# Swaps in a minibinder against an Amycolatopsis minor capsid protein

The target was a minor capsid protein from Amycolatopsis.

Target sequence: MADDFDAALDAFDDAIRAGLVRGVQEVTEDLKRESQNLVPYDQGDLSRSAKTSMDTSGPTVQGAVSYDTAYAVRQHEETTWRHQDGRTAKYLATPLRANSGRYQEHIAQAIQTETE

Starting binder sequence: MSKFEEALLEYLEENSEPEEDENGNEAKYKVGMKGKDAVEAIFKALEEDPEEKERYRALREAFEEALEEAA

Predicted starting complex, target first:
Amino acid sequence: MADDFDAALDAFDDAIRAGLVRGVQEVTEDLKRESQNLVPYDQGDLSRSAKTSMDTSGPTVQGAVSYDTAYAVRQHEETTWRHQDGRTAKYLATPLRANSGRYQEHIAQAIQTETE
Amino acid sequence: MSKFEEALLEYLEENSEPEEDENGNEAKYKVGMKGKDAVEAIFKALEEDPEEKERYRALREAFEEALEEAA
């Protein structure tokens, strides 16, 4: 009896995971677009280096957006990496924090769709 | 917003963390999902709201049928 309930929960969990993977992928692509909108116009090579990635190998589904640090260094009259890292972080952290609630809602809707 | 969506958002908020790496070159949207906790929260919300209960009746019935077929 308890084992049967757990088996049904595990099957439902598979549907939830499918929605989670799709939802995270979609918000990760949106984060890339929002981050690129913040990159200064004259930093086109940095903006074009933005990439998304997914890690679905464990129980936690993760999406990521990253920039190529070589392009970040070339944008500044100072050539130290620490200064470029700080500016690149703002282009990622700002839109992520501004949109975190909206992204959570989108993921929830994706999960709801897969479990209907 | 439906009770189903509210339960999912509450679970996701508790189990997700926006992150960036030490260098700020990578932002992650990490979400941990433990299906049994999420399912229990969702069904609890569905039970507490009569409109949602009726709206998701087919889902509950399919879930209960799956339980009996797994027996």

All structures and binding outcomes described here were predicted by computation, and none was measured.

## Round 1: E19D and L59F

Together, E19D and L59F were predicted to diminish binding. The binder's E19, in strand 1, had grazed target L96, while L59, in helix 3, had rested against target F12. The variant could not be placed reliably, so crowding by the larger phenylalanine was only a possible cause. The starting sequence remained the working design.

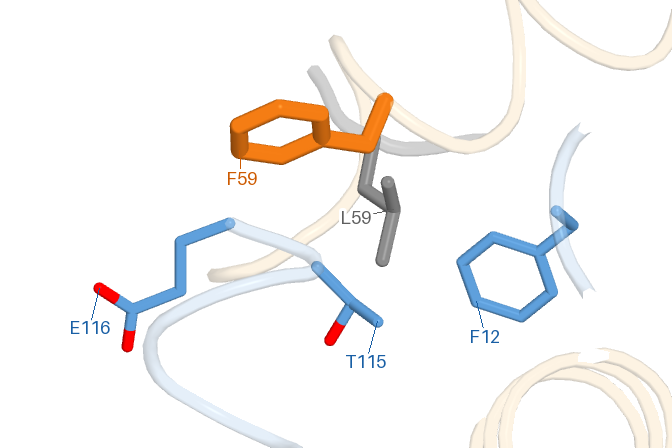
L59F laid onto the earlier pose near target F12, T115 and E116, with the old side chain gray, the new one orange and target residues blue. Throughout, dashed lines are the polar contacts of just the one model drawn; only those that persist from model to model count as bonds in the text.

## Round 2: L12T, E13N, K30V and A70T

The predicted effect of L12T, E13N, K30V and A70T was negative, and they were dropped. Binder L12, in helix 1, had contacted target I107 and A108, and K30, in strand 2, had lain against target T60 and Q62. The other two positions made only marginal contact. Threonine may have weakened a hydrophobic patch, but no dependable pose emerged to show it.

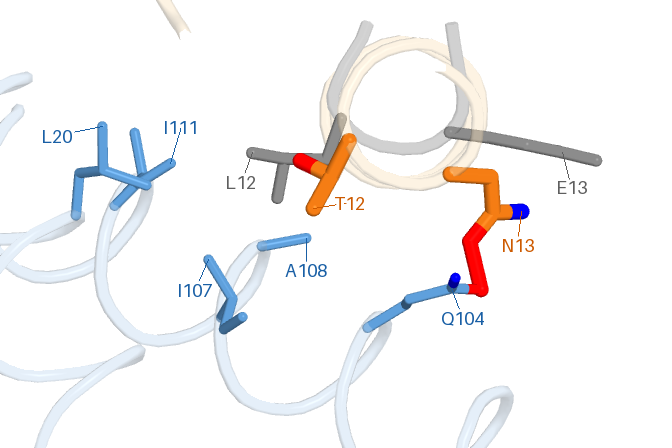
L12T and E13N, with target L20, Q104, I107, A108 and I111.

## Round 3: A27Y and F63L

A27Y with F63L was expected to reduce affinity and was not kept. Binder A27, in strand 2, had shared a backbone hydrogen bond with target V65 and touched L92. In helix 3, F63 had covered target F5, A8 and L9. The new pose was uncertain, though tyrosine plausibly needed more room than alanine's site offered.

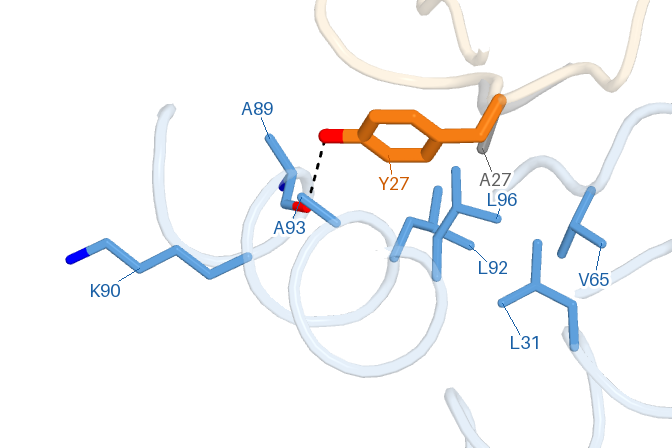
A27Y among target L31, V65, L92 and L96.

## Round 4: A38L

The single swap A38L was predicted to boost binding and entered the working design. This helix 2 position only brushed target I16, before and after. Elsewhere, binder M33 gained target R17 and binder L59 gained target A8, while F63 and L67 lost target A8 and F5, respectively. Leucine offers more nonpolar surface, but the contacts did not clearly explain the gain.

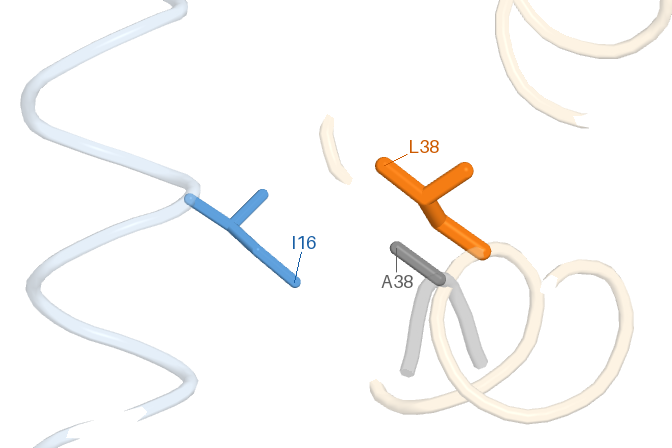
A38L beside target I16.

## Round 5: F4M, L8R, E13D and E20K

Combining F4M, L8R, E13D and E20K was predicted to destabilize the complex severely, so the working design stood. In helix 1, F4 had met target Q112, L8 had nestled against target A108, I111 and Q112, and E13 had skimmed target Q104. Strand 1's E20 had touched target A93. Burying arginine's charge at position 8 was a likely cost, although four swaps and an unresolved pose left the cause open.

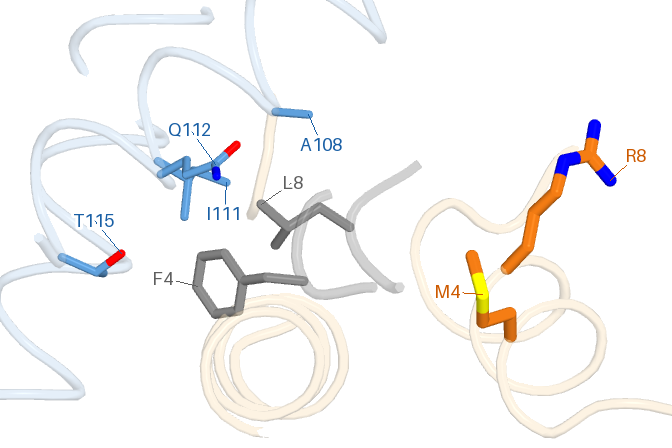
L8R and F4M laid onto the earlier pose, with target A108, I111, Q112 and T115.

## Round 6: P18V and A62R

P18V and A62R were expected to enhance affinity, and both were carried forward. In strand 1, valine preserved proline's contact with target L96. In helix 3, A62 had touched target F5, whereas arginine found no lasting partner, and binder L59 lost target A8. These contacts did not account for the improvement; valine's preference for strands may have contributed.

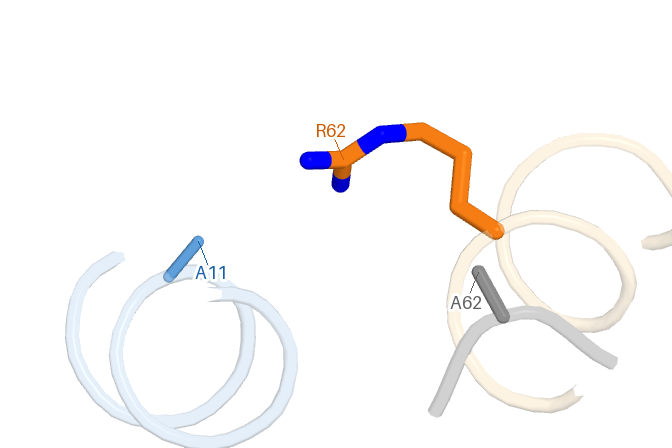
A62R near target A11, with the old binder laid onto the new pose.

## Round 7: E5M, L8I, S16T and M33L

E5M, L8I, S16T and M33L had a positive predicted effect and joined the working design. In helix 1, M5 reached target A108 and Q109 as well as glutamate's old partner Q112, while I8 kept A108 and I111 but released Q112. Binder position 16 still only grazed target Q104.

Loop residue L33 traded target I16 for R17, retaining L20 and a backbone hydrogen bond to P59. Binder Y29 gained target Y103, and binder L38 settled against target I16. Broader nonpolar packing probably helped, but no swap could be credited alone.

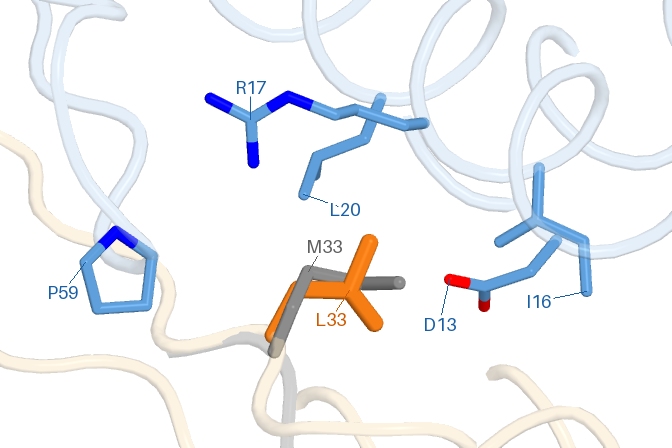
M33L with target I16, R17, L20 and P59.

## Round 8: L59I

L59I left predicted binding essentially unchanged and was not adopted. Both isomers reached from helix 3 to target F12, suggesting that this contact tolerated either branching pattern.

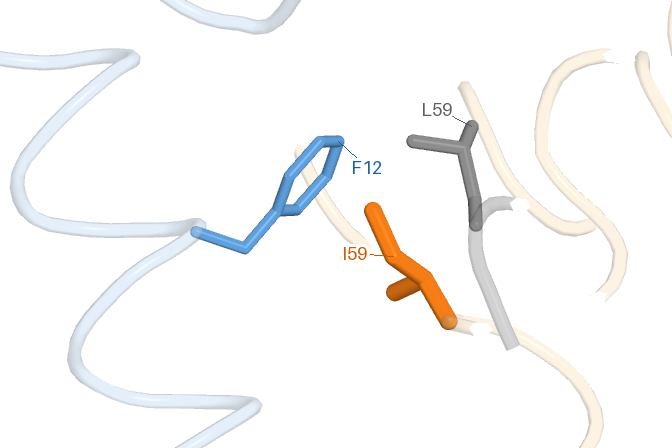
L59I against target F12.

## Round 9: Y29S and V39L

Y29S and V39L were predicted to diminish binding sharply and were discarded. From strand 2, Y29 had reached target V27, L96, Y103 and I107. Serine lost all of these, keeping only the backbone hydrogen bond to target G63. In helix 2, L39 held target F12 and I16 but lost D13. Emptying the tyrosine's hydrophobic pocket seemed the likelier cause.

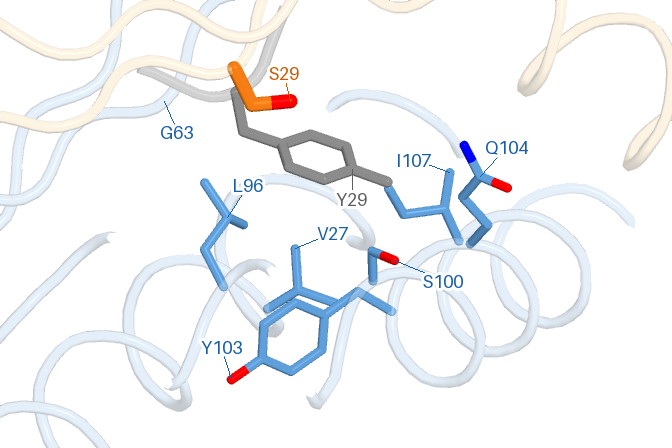
Y29S with target V27, G63, L96, Y103 and I107.

## Round 10: V39I

The predicted effect of V39I was neutral, so valine stayed. Isoleucine met the same target residues, F12, D13 and I16, while neighboring binder L38 lost its contact with I16. The extra carbon apparently offered no net benefit.

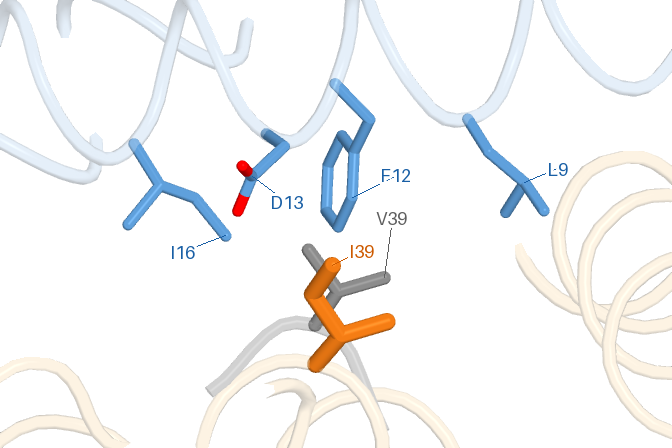
V39I with target L9, F12, D13 and I16.

## Round 11: K30W

On its own, K30W was expected to reduce affinity, and lysine was retained. Lysine had stretched from strand 2 across target T60 and Q62. Tryptophan added a hydrogen bond to Q62 but gave up T60, and binder Y29 lost target Y103. A slender, flexible side chain may have suited this polar stretch of target strand better than a bulky ring.

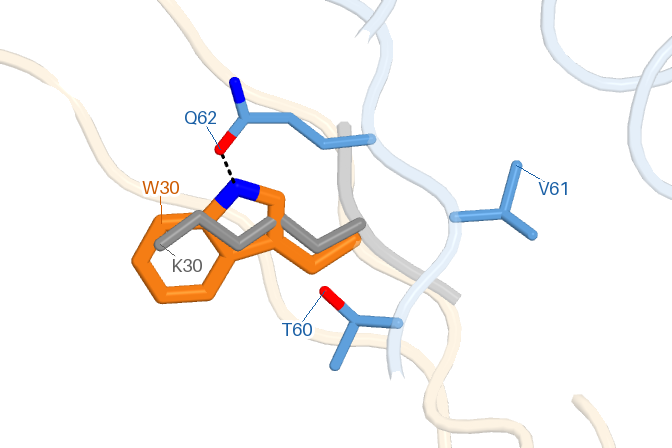
K30W beside target T60, V61 and Q62.

## Round 12: R55K and A66I

R55K and A66I, both in helix 3, were predicted to stabilize the complex and became part of the working design. Lysine lost arginine's faint contact with target Q112, while isoleucine brushed target D6 and L9 where alanine had no consistent partner. Binder L59 gained target L9, and binder R62 gained target F5. The benefit may therefore have been indirect, through better seating of the helix.

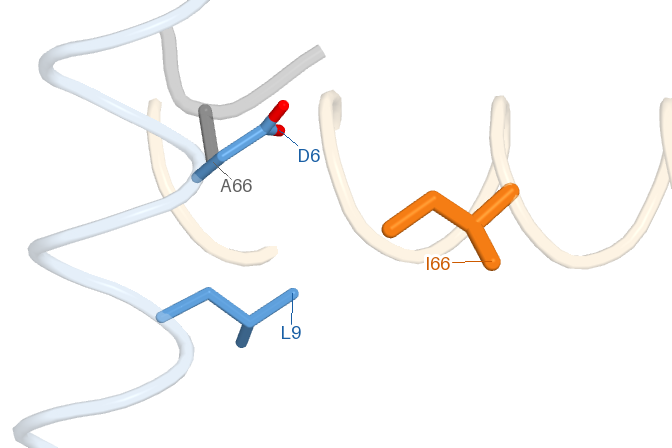
A66I near target D6 and L9, with the old binder laid onto the new pose.

## Round 13: E13R and V18M

With E13R and V18M, expected affinity stayed about level, and neither was kept. Binder position 13 still skimmed target Q104, while M18 added target S100 to its L96 contact. The backbone of binder L12 gained a hydrogen bond to target Q104, but Y29 lost target V27, so gains and losses may have cancelled.

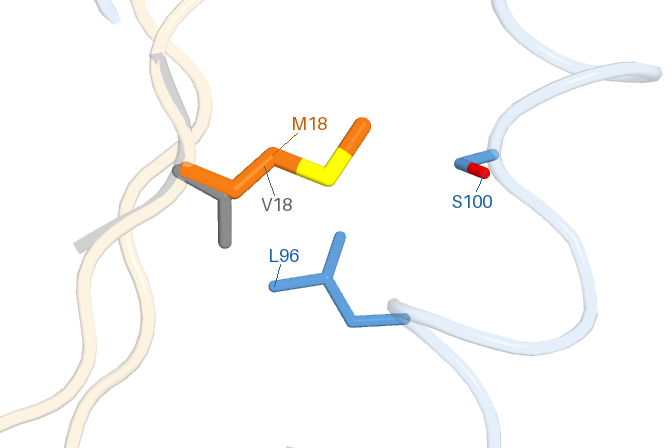
V18M with target L96 and S100.

## Round 14: L12K and Y29R

For L12K with Y29R, the predicted effect was strongly negative, and the pair was rejected. Binder L12 had lain against target Q104, I107 and A108, sharing I107 with the ring of Y29. No trustworthy pose resulted, but two positive charges probably suited this largely hydrophobic region poorly.

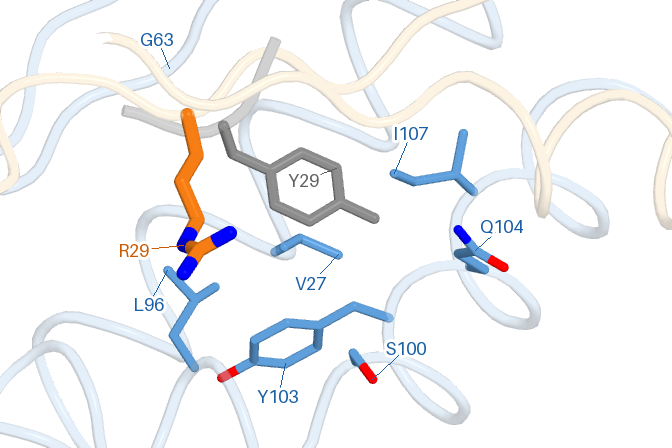
Y29R laid onto the earlier pose, with target V27, L96, Y103 and I107.

## Round 15: I8L, Y29F, Y56F and E65M

I8L, Y29F, Y56F and E65M were expected to reduce affinity greatly and were set aside. Binder position 8 kept its partners, and position 65 still had none. F29 retained target G63 and I107 but lost V27, L96 and Y103. In helix 3, F56 lost target F12, and L59 lost target A8 and L9. The tyrosine hydroxyls may have helped position their rings, although neither removal was tested alone.

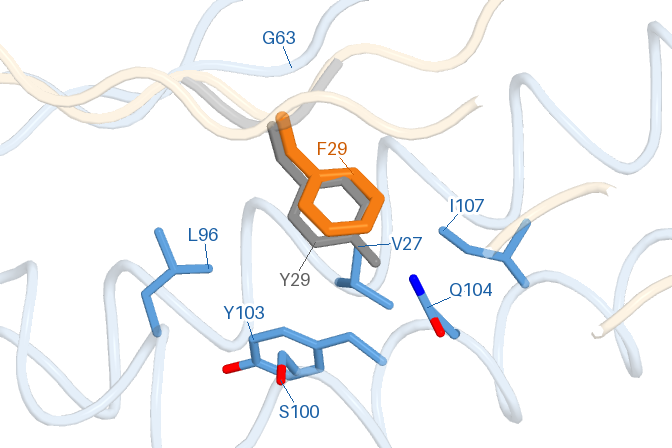
Y29F with target V27, G63, L96, Y103 and I107.

## Round 16: L33F and F43V

Pairing L33F with F43V was predicted to destabilize the complex markedly, leaving the working design unchanged. Binder F33 kept leucine's contacts and added target I16, but V43, in helix 2, no longer reached target F12. Binder Y56 also lost F12 as F63 picked it up, and Y29 lost target V27. Disturbed packing around F12 was a plausible cause, though added bulk in the loop could also have mattered.

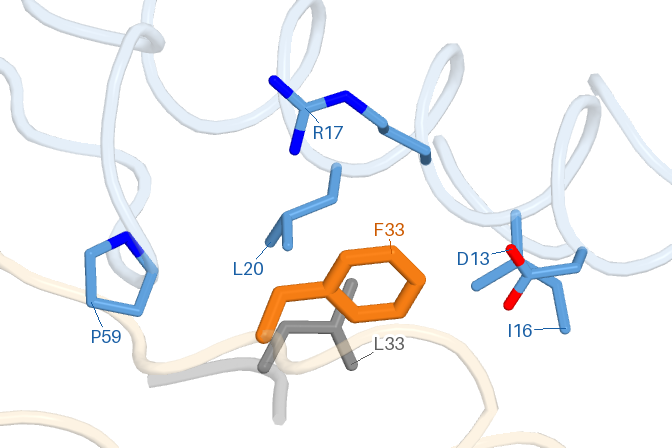
L33F with target I16, R17, L20 and P59.

## Round 17: Y29R and F43Y

Y29R and F43Y were predicted to diminish binding and were not carried forward. Binder R29 kept the backbone bond to target G63 and hydrogen-bonded to Q104, but lost all of tyrosine's packing. Binder Y43 lost target F12. New hydrogen bonds from binder L12 and T16 to target Q104 apparently could not make up the difference. The decline was milder than in round 14, hinting that L12K had added to the damage there.

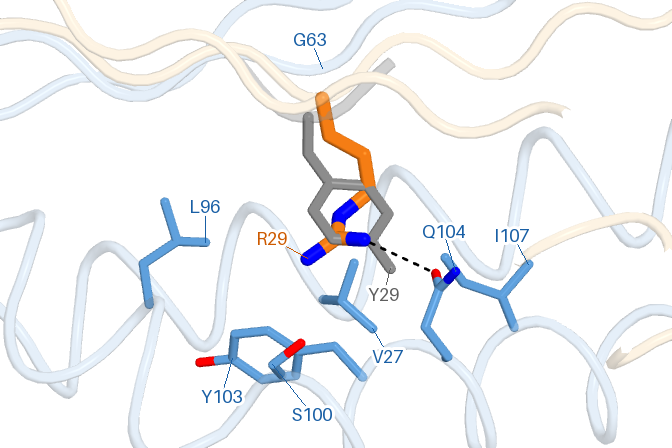
Y29R with target G63, L96, Y103, Q104 and I107.

## The resulting design

The best design came from round 12 and carried E5M, L8I, S16T, P18V, M33L, A38L, R55K, A62R and A66I. Its predicted binding was far better than that of the starting sequence.

Final binder sequence: MSKFMEAILEYLEENTEVEEDENGNEAKYKVGLKGKDLVEAIFKALEEDPEEKEKYRALRERFEEILEEAA

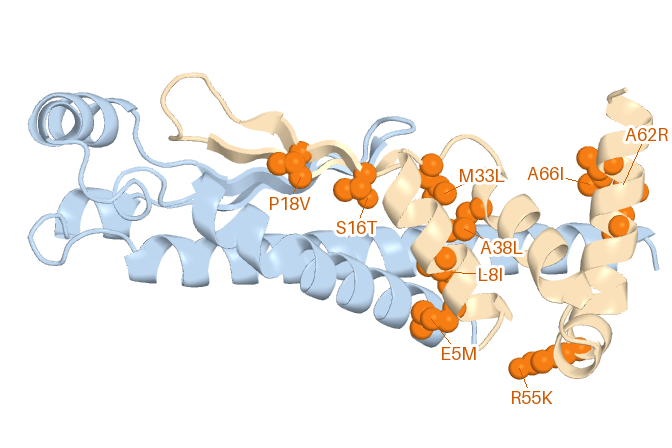
The whole final complex, with the target pale blue, the binder pale orange and side chains that differ from the start as orange spheres.

## What this target wants from a binder

The predictions favored a paired strand flanked by hydrophobic packing. Binder N25, A27, Y29, V31 and L33 made backbone hydrogen bonds to target Y67, V65, G63, V61 and P59, respectively. The preferred side chains here were small alanine at 27, flexible lysine at 30 and tyrosine at 29, filling the pocket of target V27, L96, Y103 and I107. Every variant lacking that tyrosine fared worse, though each carried other swaps.

On one flank, the predictions favored nonpolar M5, I8 and L12 against the target helix around A108. On the other, they favored aliphatic L38 against target I16, with aliphatic V39 and L59 and aromatic F43 and Y56 around target F12. Isoleucine was tolerated at 39 and 59. In the final model, binder K36 and R62 added salt bridges to target D10 and D6.

The patterns to avoid, inferred mostly from combined swaps, were placing charges in hydrophobic patches, altering the aromatic anchors, putting bulky rings at 27 or 30, and trading packing for hydrogen bonds.